User: The target is HPr from Kurthia, a phosphocarrier protein of bacterial sugar uptake, and the binder is a nanobody.

Target sequence: MVSKAYTITAKEGLHARPCSLIVTEAMKYTADLSLAYNESEKNLKSIMAIMALGVPHNATIEIRANGADEEAALEAINAIIYAEKLAQ

Starting nanobody: QVQLQESGGGSVQAGGSLRLSCVASGSISGIVLMDWYRQAPGKQRELVAGIFIFGVTFYGDFVKGRFTISRDNAKNTVYLQMDSLKPEDTAVYYCAAKKESSDGSSVTYWGHGTQVTVSS

Structure prediction before any mutation:
Amino acid sequence: MVSKAYTITAKEGLHARPCSLIVTEAMKYTADLSLAYNESEKNLKSIMAIMALGVPHNATIEIRANGADEEAALEAINAIIYAEKLAQ
Amino acid sequence: QVQLQESGGGSVQAGGSLRLSCVASGSISGIVLMDWYRQAPGKQRELVAGIFIFGVTFYGDFVKGRFTISRDNAKNTVYLQMDSLKPEDTAVYYCAAKKESSDGSSVTYWGHGTQVTVSS
């Protein structure tokens, strides 16, 4: 298992567009992918679950990957987070 | 439990246009994403376009603005407008629907496909 923590600096938090981009990328990998926020951990391949978390501006989240392609998956999600300026 | 019916395929000359339709029926509550994929002979199935229940759309890299996905929620139908068609767009085009359950699990349903043939 690999993981990385982020502080969400995007002013709107993880709204529909960033959530959709992350979920779309996550669906390309076979690893189990999750987003942890507070005491919740939700499937990163589920748009409804990720939207329901309501991740706000200044929230701390952790992306977790577990499986054969876990490192490639985490790297791909990481690239989206920074390309979309969701975190620093 | 979800049935997907594609239509609108056919033969056109290069530079032409086609509009594909996919109607979803059955137990459609919980569909969160509808996609178009294509598969040419000897090639892997590849993503063409998708539209989330929240209206966000996305496209495969090869589309380059030539195709547009849209949805009519009242008819449970998604459309793929294909413009500026090239012979390399020749493929079977499949509709897919991802249905999520309340426990976070999901199932993907596939249509039977519709042939698009683009001749030079």
């Amino acid at each position: 298992m690999v993981s990385k923590a982020y502080t969400i600096t995007a002013k709107e938090g993880l709204h529909a567009r960033p959530c959709s981009l992350i979920v779309t990328e996550a669906m390309k990998y076979t690893a189990d992918l999750s987003l942890a926020y507070n005491e919740s951990e939700k499937n990163l391949k589920s748009i409804m679950a990720i939207m329901a978390l309501g991740v706000p501006h200044n929230a701390t989240i952790e992306i977790r990957a577990n499986g054969a392609d876990e490192e490639a998956a985490l790297e791909a999600i990481n690239a989206i987070i920074y390309a979309e300026k969701l975190a620093q | 439990q979800v049935q997907l019916q594609e239509s609108g395929g056919g033969s056109v000359q290069a530079g032409g246009s086609l509009r594909l339709s996919c109607v979803a029926s059955g137990s459609i509550s919980g569909i969160v994403l509808m996609d178009w994929y294509r598969q040419a002979p000897g090639k892997q199935r590849e993503l063409v376009a998708g539209i989330f229940i929240f209206g966000v759309t996305f496209y495969g890299d090869f589309v380059k603005g030539r195709f547009t996905i849209s949805r009519d929620n009242a008819k449970n139908t998604v459309y793929l407008q294909m413009d500026s068609l090239k012979p390399e767009d020749t493929a079977v085009y499949y509709c897919a629907a991802k249905k999520e359950s309340s426990d976070g699990s999901s199932v993907t349903y596939w249509g039977h496909g519709t042939q698009v043939t683009v001749s030079s």

What is the site like?

Reply: It is mostly helical. One stretch of HPr supplies A16, R17, S20, T24 and M27, and another supplies the hydrophobic I47, M48 and M51, just after a loop bearing K45 and S46.

In the nanobody, numbered sequentially, V32 and L33 of CDR1 and F52, F54, V56 and F58 of CDR2 rest against these helices. K98 and E100 of CDR3 add hydrogen bonds around the target's loop. All structures and binding effects here come from computation, not measurement.

User: What does F52D+V56T+G104R do to the nanobody?

Reply: This variant is predicted to bind far worse, and it has no reliable pose. In CDR2, F52 lies against HPr's S20 and I47, and V56 against A16 and S20. Putting a charge and a hydroxyl into that nonpolar packing is plausibly costly, though the large arginine at 104 in CDR3 could also contribute.

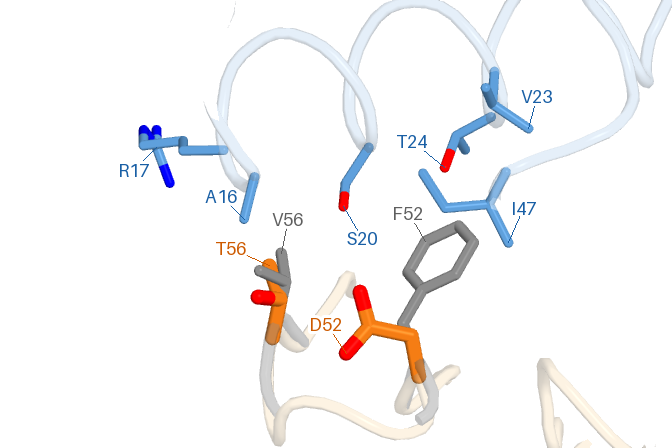
F52D+V56T overlaid on the earlier pose near HPr's A16, S20 and I47, with old side chains gray, new ones orange and target residues blue. Dashes in these pictures mark polar contacts in a single prediction; a bond that most other predictions lack is treated as absent in the text.

User: And F58T+E100R?

Reply: The pair is expected to hurt badly, leaving the binding mode uncertain. The nanobody's E100 hydrogen-bonds to HPr's S46 and the backbone of I47 and M48. Exposed amides at the start of a helix suit a carboxylate, and arginine cannot accept their hydrogen bonds. Threonine at 58 also offers HPr's T24 less surface.

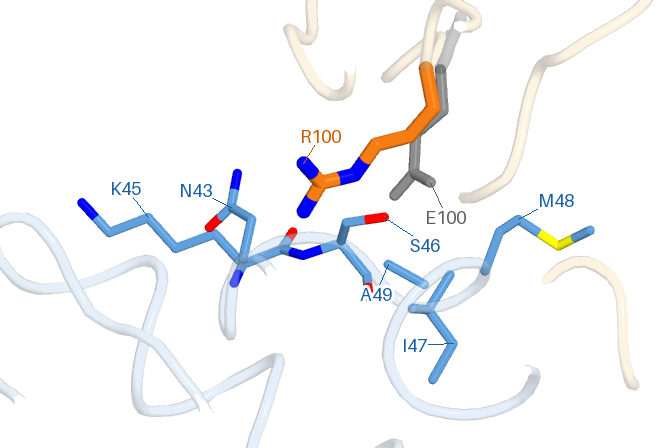
E100R overlaid on the earlier pose, beside HPr's S46, I47 and M48.

User: What about F58I+K98Q+T108R?

Reply: It is predicted to improve binding greatly, and becomes the working design. I58 still meets HPr's T24, and Q98 keeps lysine's contact with M27 and hydrogen bond to the K45 backbone. R108 in CDR3 now grazes M27, while the backbone of the nanobody's T57 gains a hydrogen bond to the target's R17. Removing a positive charge near K45 may help, but no substitution can be credited individually.

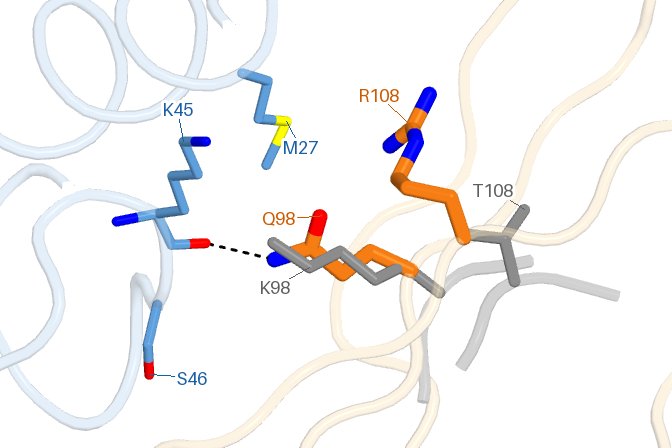
K98Q+T108R with HPr's M27, K45 and S46.

User: How does L33F+F52W+G104N compare?

Reply: Predicted binding is about the same, so the working design stays. F33 adds HPr's T24 to leucine's M27 contact. W52 keeps S20 and I47, spreads onto V23, T24 and M27, and hydrogen-bonds to T24. N104 touches the target's A49 and makes a backbone hydrogen bond to N43. The broader interface brings no net gain.

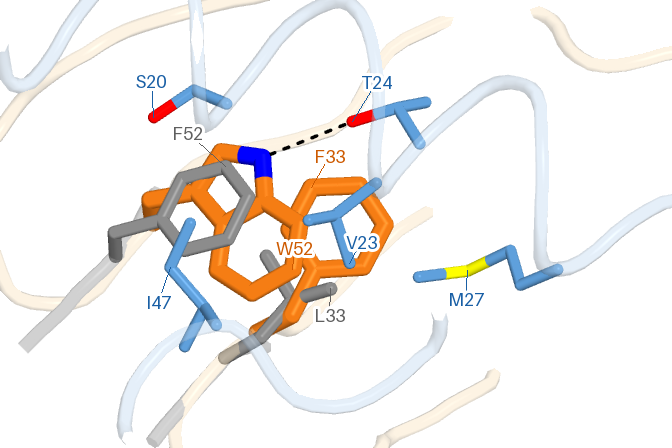
F52W+L33F among HPr's S20, V23, T24, M27 and I47.

User: What happens with E100H+G104H?

Reply: Binding is predicted to be much worse, with no dependable pose. Histidine at 100 lacks the negative charge that suits HPr's S46 and the amides beyond it, a likely cause. The ring at 104 also adds bulk where glycine only brushes the target's N43 and S46.

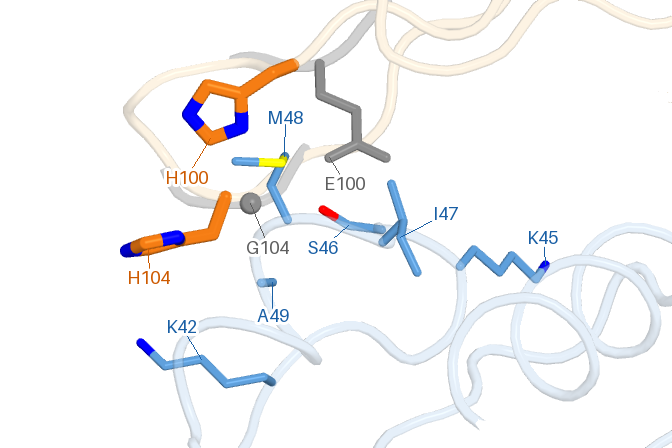
E100H+G104H near HPr's S46, I47 and M48.

User: And F54Y+I58S+R108F?

Reply: These are expected to hurt severely, and the nanobody cannot be placed with confidence. F54 sits against HPr's A16 and I47, a nonpolar setting that may not suit a hydroxyl. Serine at 58 has little surface to cover T24, and R108 gives up only a glancing contact with M27. Their shares of the loss are unclear.

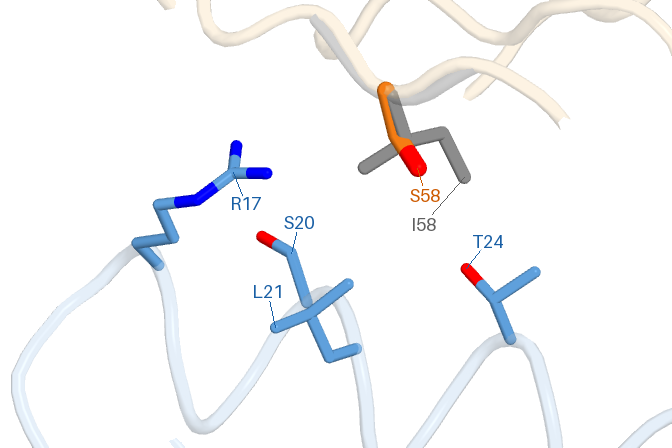
I58S overlaid on the earlier pose, facing HPr's S20, L21 and T24.

User: What of F52W+E100D+S106A?

Reply: This variant is predicted to bind worse. D100 retains glutamate's hydrogen bonds, W52 again spreads across the helix, and A106 in CDR3 meets HPr's S46 where serine skims K45. However, the nanobody's V56 loses the target's A16, and T57 loses its bond to R17. The larger ring or the shorter acid may be shifting CDR2.

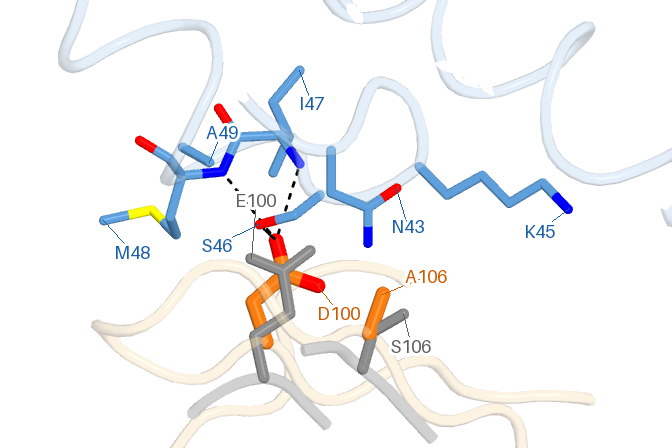
E100D+S106A beside HPr's K45, S46, I47 and M48.

User: How does I53P+S106R fare?

Reply: It is predicted to impair binding sharply, and no trustworthy pose emerges. The original residues make only faint contacts, I53 with HPr's M48 and S106 with K45, so lost packing explains little. Proline might distort CDR2 between its aromatic residues, or arginine might be repelled by the target's lysine.

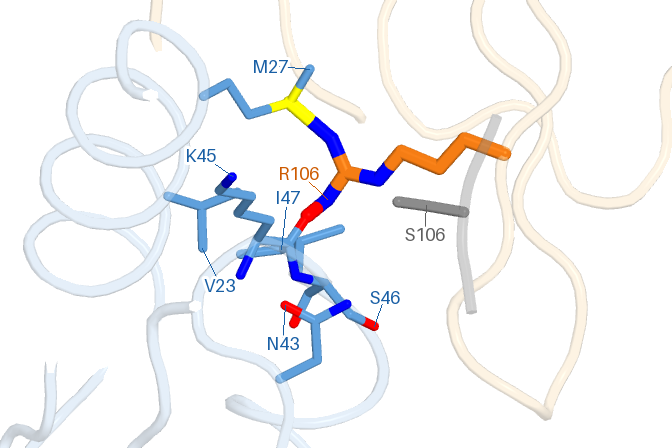
S106R near HPr's N43, K45 and S46.

User: And F52L+Q98K+S106N?

Reply: Much worse binding is predicted, with the pose unresolved. Leucine replaces the flat ring that lies on HPr's S20 and I47, while lysine at 98 and asparagine at 106 change positions beside K45. The starting nanobody docks with K98, so I suspect the lost ring, though nothing isolates it.

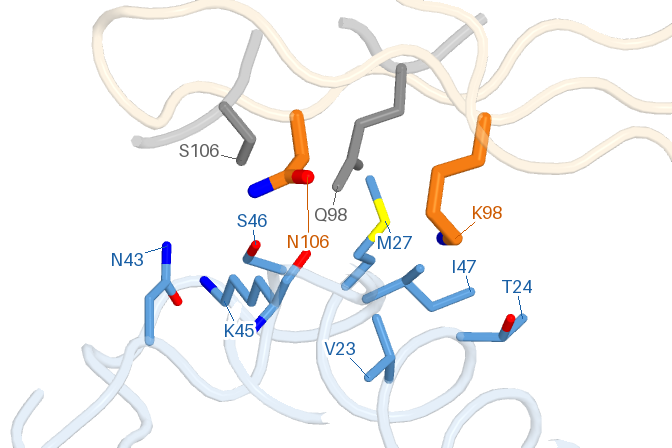
Q98K+S106N with HPr's M27, N43 and K45.

User: What does F52W+V56I do?

Reply: The pair is expected to hurt. W52 makes its wide contacts and its hydrogen bond to HPr's T24, while I56 keeps A16 and R17 but loses valine's contact with S20. Enlarging both residues may crowd this part of the helix.

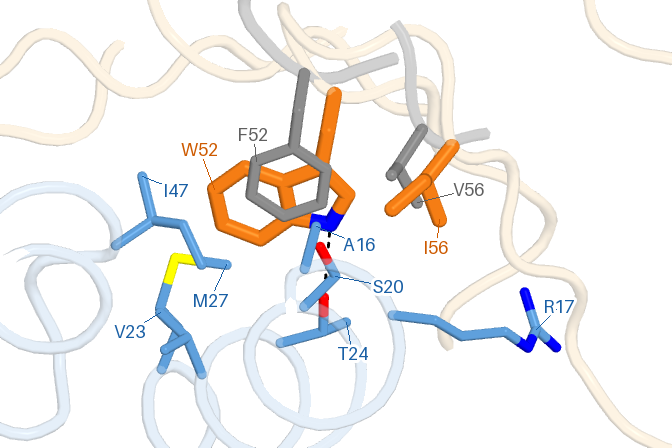
F52W+V56I along HPr's A16, R17, S20 and T24.

User: And L33F+F52W?

Reply: This is predicted to impair binding. F33 touches only HPr's M27, as leucine does, and W52 spreads as before. The same pair breaks even when G104N is present, so that asparagine appears to compensate, perhaps through its contacts with the target's N43 and A49.

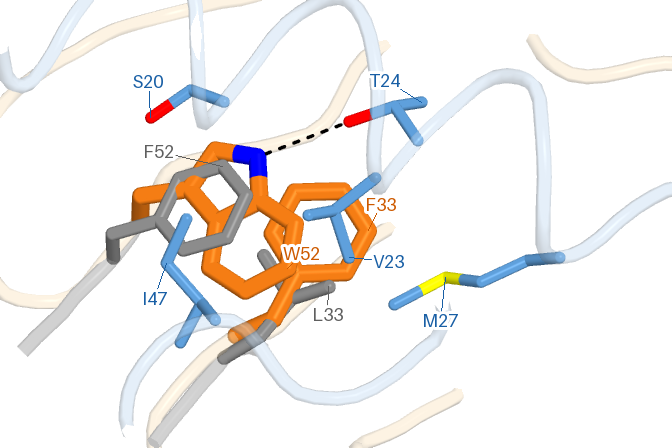
F52W+L33F against HPr's V23, T24, M27 and I47.

User: What about F52W+S102P?

Reply: The variant is predicted to bind worse. Position 102 in CDR3 has no lasting contact with HPr as either residue. W52 covers its usual patch, but the nanobody's T57 loses its hydrogen bond to the target's R17. Tryptophan may fit only at its neighbours' expense, although proline could also reshape CDR3.

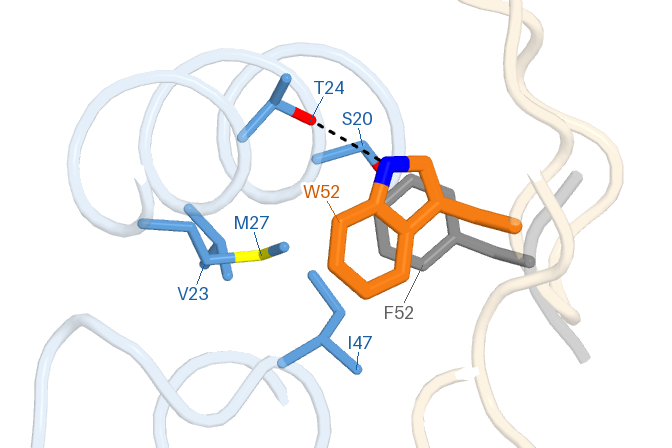
F52W with HPr's S20, V23, T24, M27 and I47.

User: How about L33I+T57S+E100I?

Reply: Together they are expected to hurt greatly, and the model finds no convincing pose. Isoleucine at 100 cannot make glutamate's hydrogen bonds to HPr's S46, I47 and M48, the likeliest problem. I33 changes the shape presented to M27, while the bond from 57 to R17 uses backbone that serine also has.

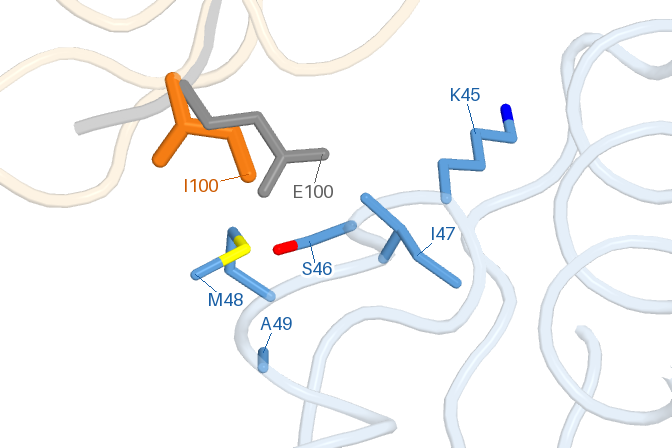
E100I overlaid on the earlier pose, next to HPr's S46, I47 and M48.

User: And L33F+V56I+S106A?

Reply: This variant is predicted to bind better, and it becomes the working design. F33 stays on HPr's M27, I56 holds A16 and R17 without S20, and A106 lightly touches N43 and K45. These small contact changes do not explain the gain. L33F and V56I each appear in losing variants with W52, which casts further suspicion on the tryptophan.

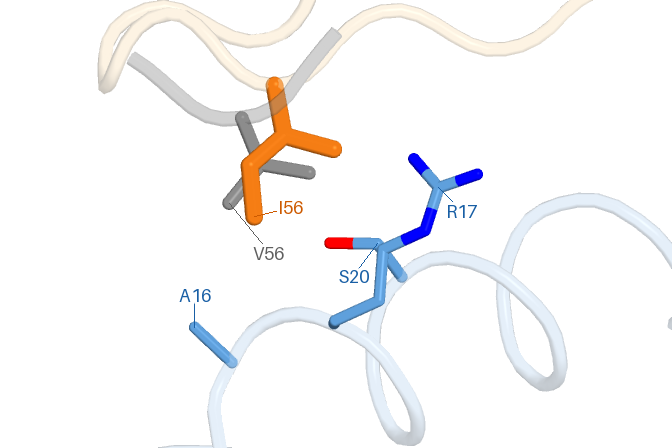
V56I beside HPr's A16, R17 and S20.

User: What does F52W+Q98N+V107T do?

Reply: It is predicted to impair binding heavily. N98 still touches HPr's M27 but lacks the hydrogen bond to the K45 backbone, probably because it is shorter than glutamine. W52 hydrogen-bonds to T24, yet the nanobody's I58 loses contact with S20 and G104 loses a backbone bond to N43. Position 107 in CDR3 has no stable target contact either way.

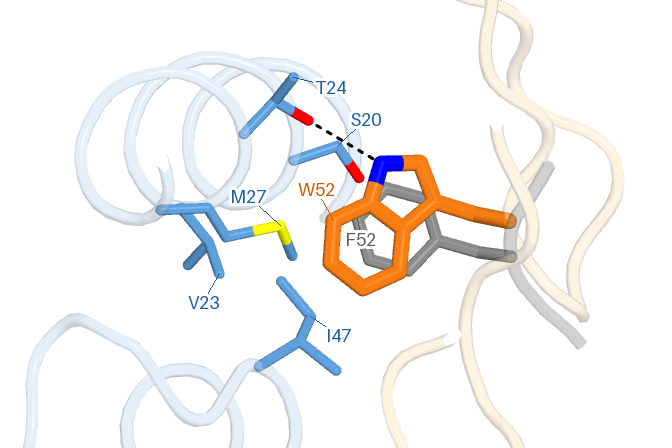
F52W facing HPr's S20, V23, T24, M27 and I47.

User: And F52Y+S105N?

Reply: The pair is expected to help, and is carried into the working design. Y52 keeps phenylalanine's contacts with HPr's S20 and I47 and adds a hydrogen bond to T24. Around it, F33 gains the target's T24, F54 gains M51 and I56 gains S20. Tyrosine seems to supply the polar bond without tryptophan's bulk. Position 105 in CDR3 makes no persistent contact before or after, though an indirect effect is possible.

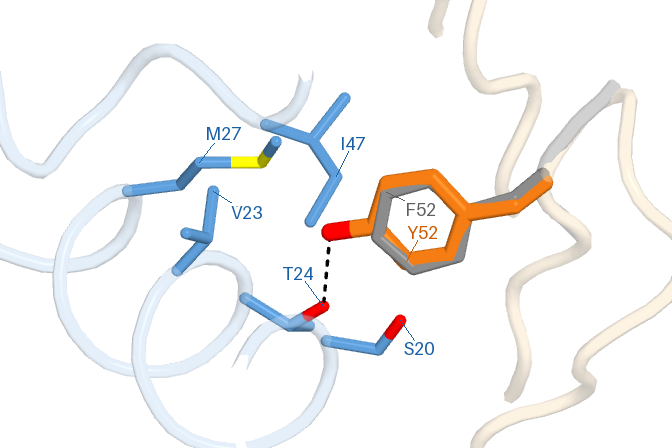
F52Y among HPr's S20, T24 and I47.

User: Which design is best overall?

Reply: The one carrying L33F+F52Y+V56I+F58I+K98Q+S105N+S106A+T108R. It is predicted to bind far better than the start, with a confidently modelled interface.

Final nanobody: QVQLQESGGGSVQAGGSLRLSCVASGSISGIVFMDWYRQAPGKQRELVAGIYIFGITIYGDFVKGRFTISRDNAKNTVYLQMDSLKPEDTAVYYCAAQKESSDGNAVRYWGHGTQVTVSS

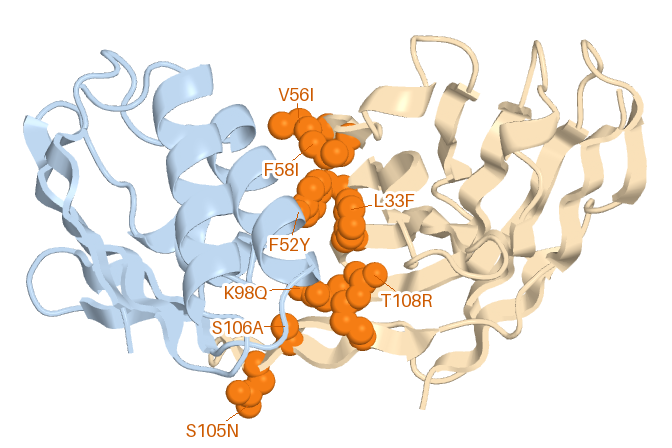
The whole final complex, with HPr pale blue, the nanobody pale orange and side chains that differ from the start as orange spheres.

User: So what does this target want from a binder?

Reply: The predictions favor nonpolar cover over its helices, held by well-placed hydrogen bonds. The nanobody's V32 and F54 cover the patch formed by HPr's I47, M48 and M51, and F33 covers T24 and M27. Isoleucines at 56 and 58 line the helix from the target's A16 to T24, with the backbone of 57 bonded to R17. Position 52 suits an aromatic ring, preferably tyrosine, which also bonds to HPr's T24.

In CDR3, the predictions favor glutamate at 100 for the target's S46 and the I47 and M48 backbone, and glutamine at 98, long enough to reach the K45 backbone.

They argue against losing the acid at 100, shortening 98, or putting small polar residues at 52 or 58, although each of these comes with other substitutions. Tryptophan at 52 is also best avoided: it touches more of HPr, yet no variant carrying it is predicted to improve binding.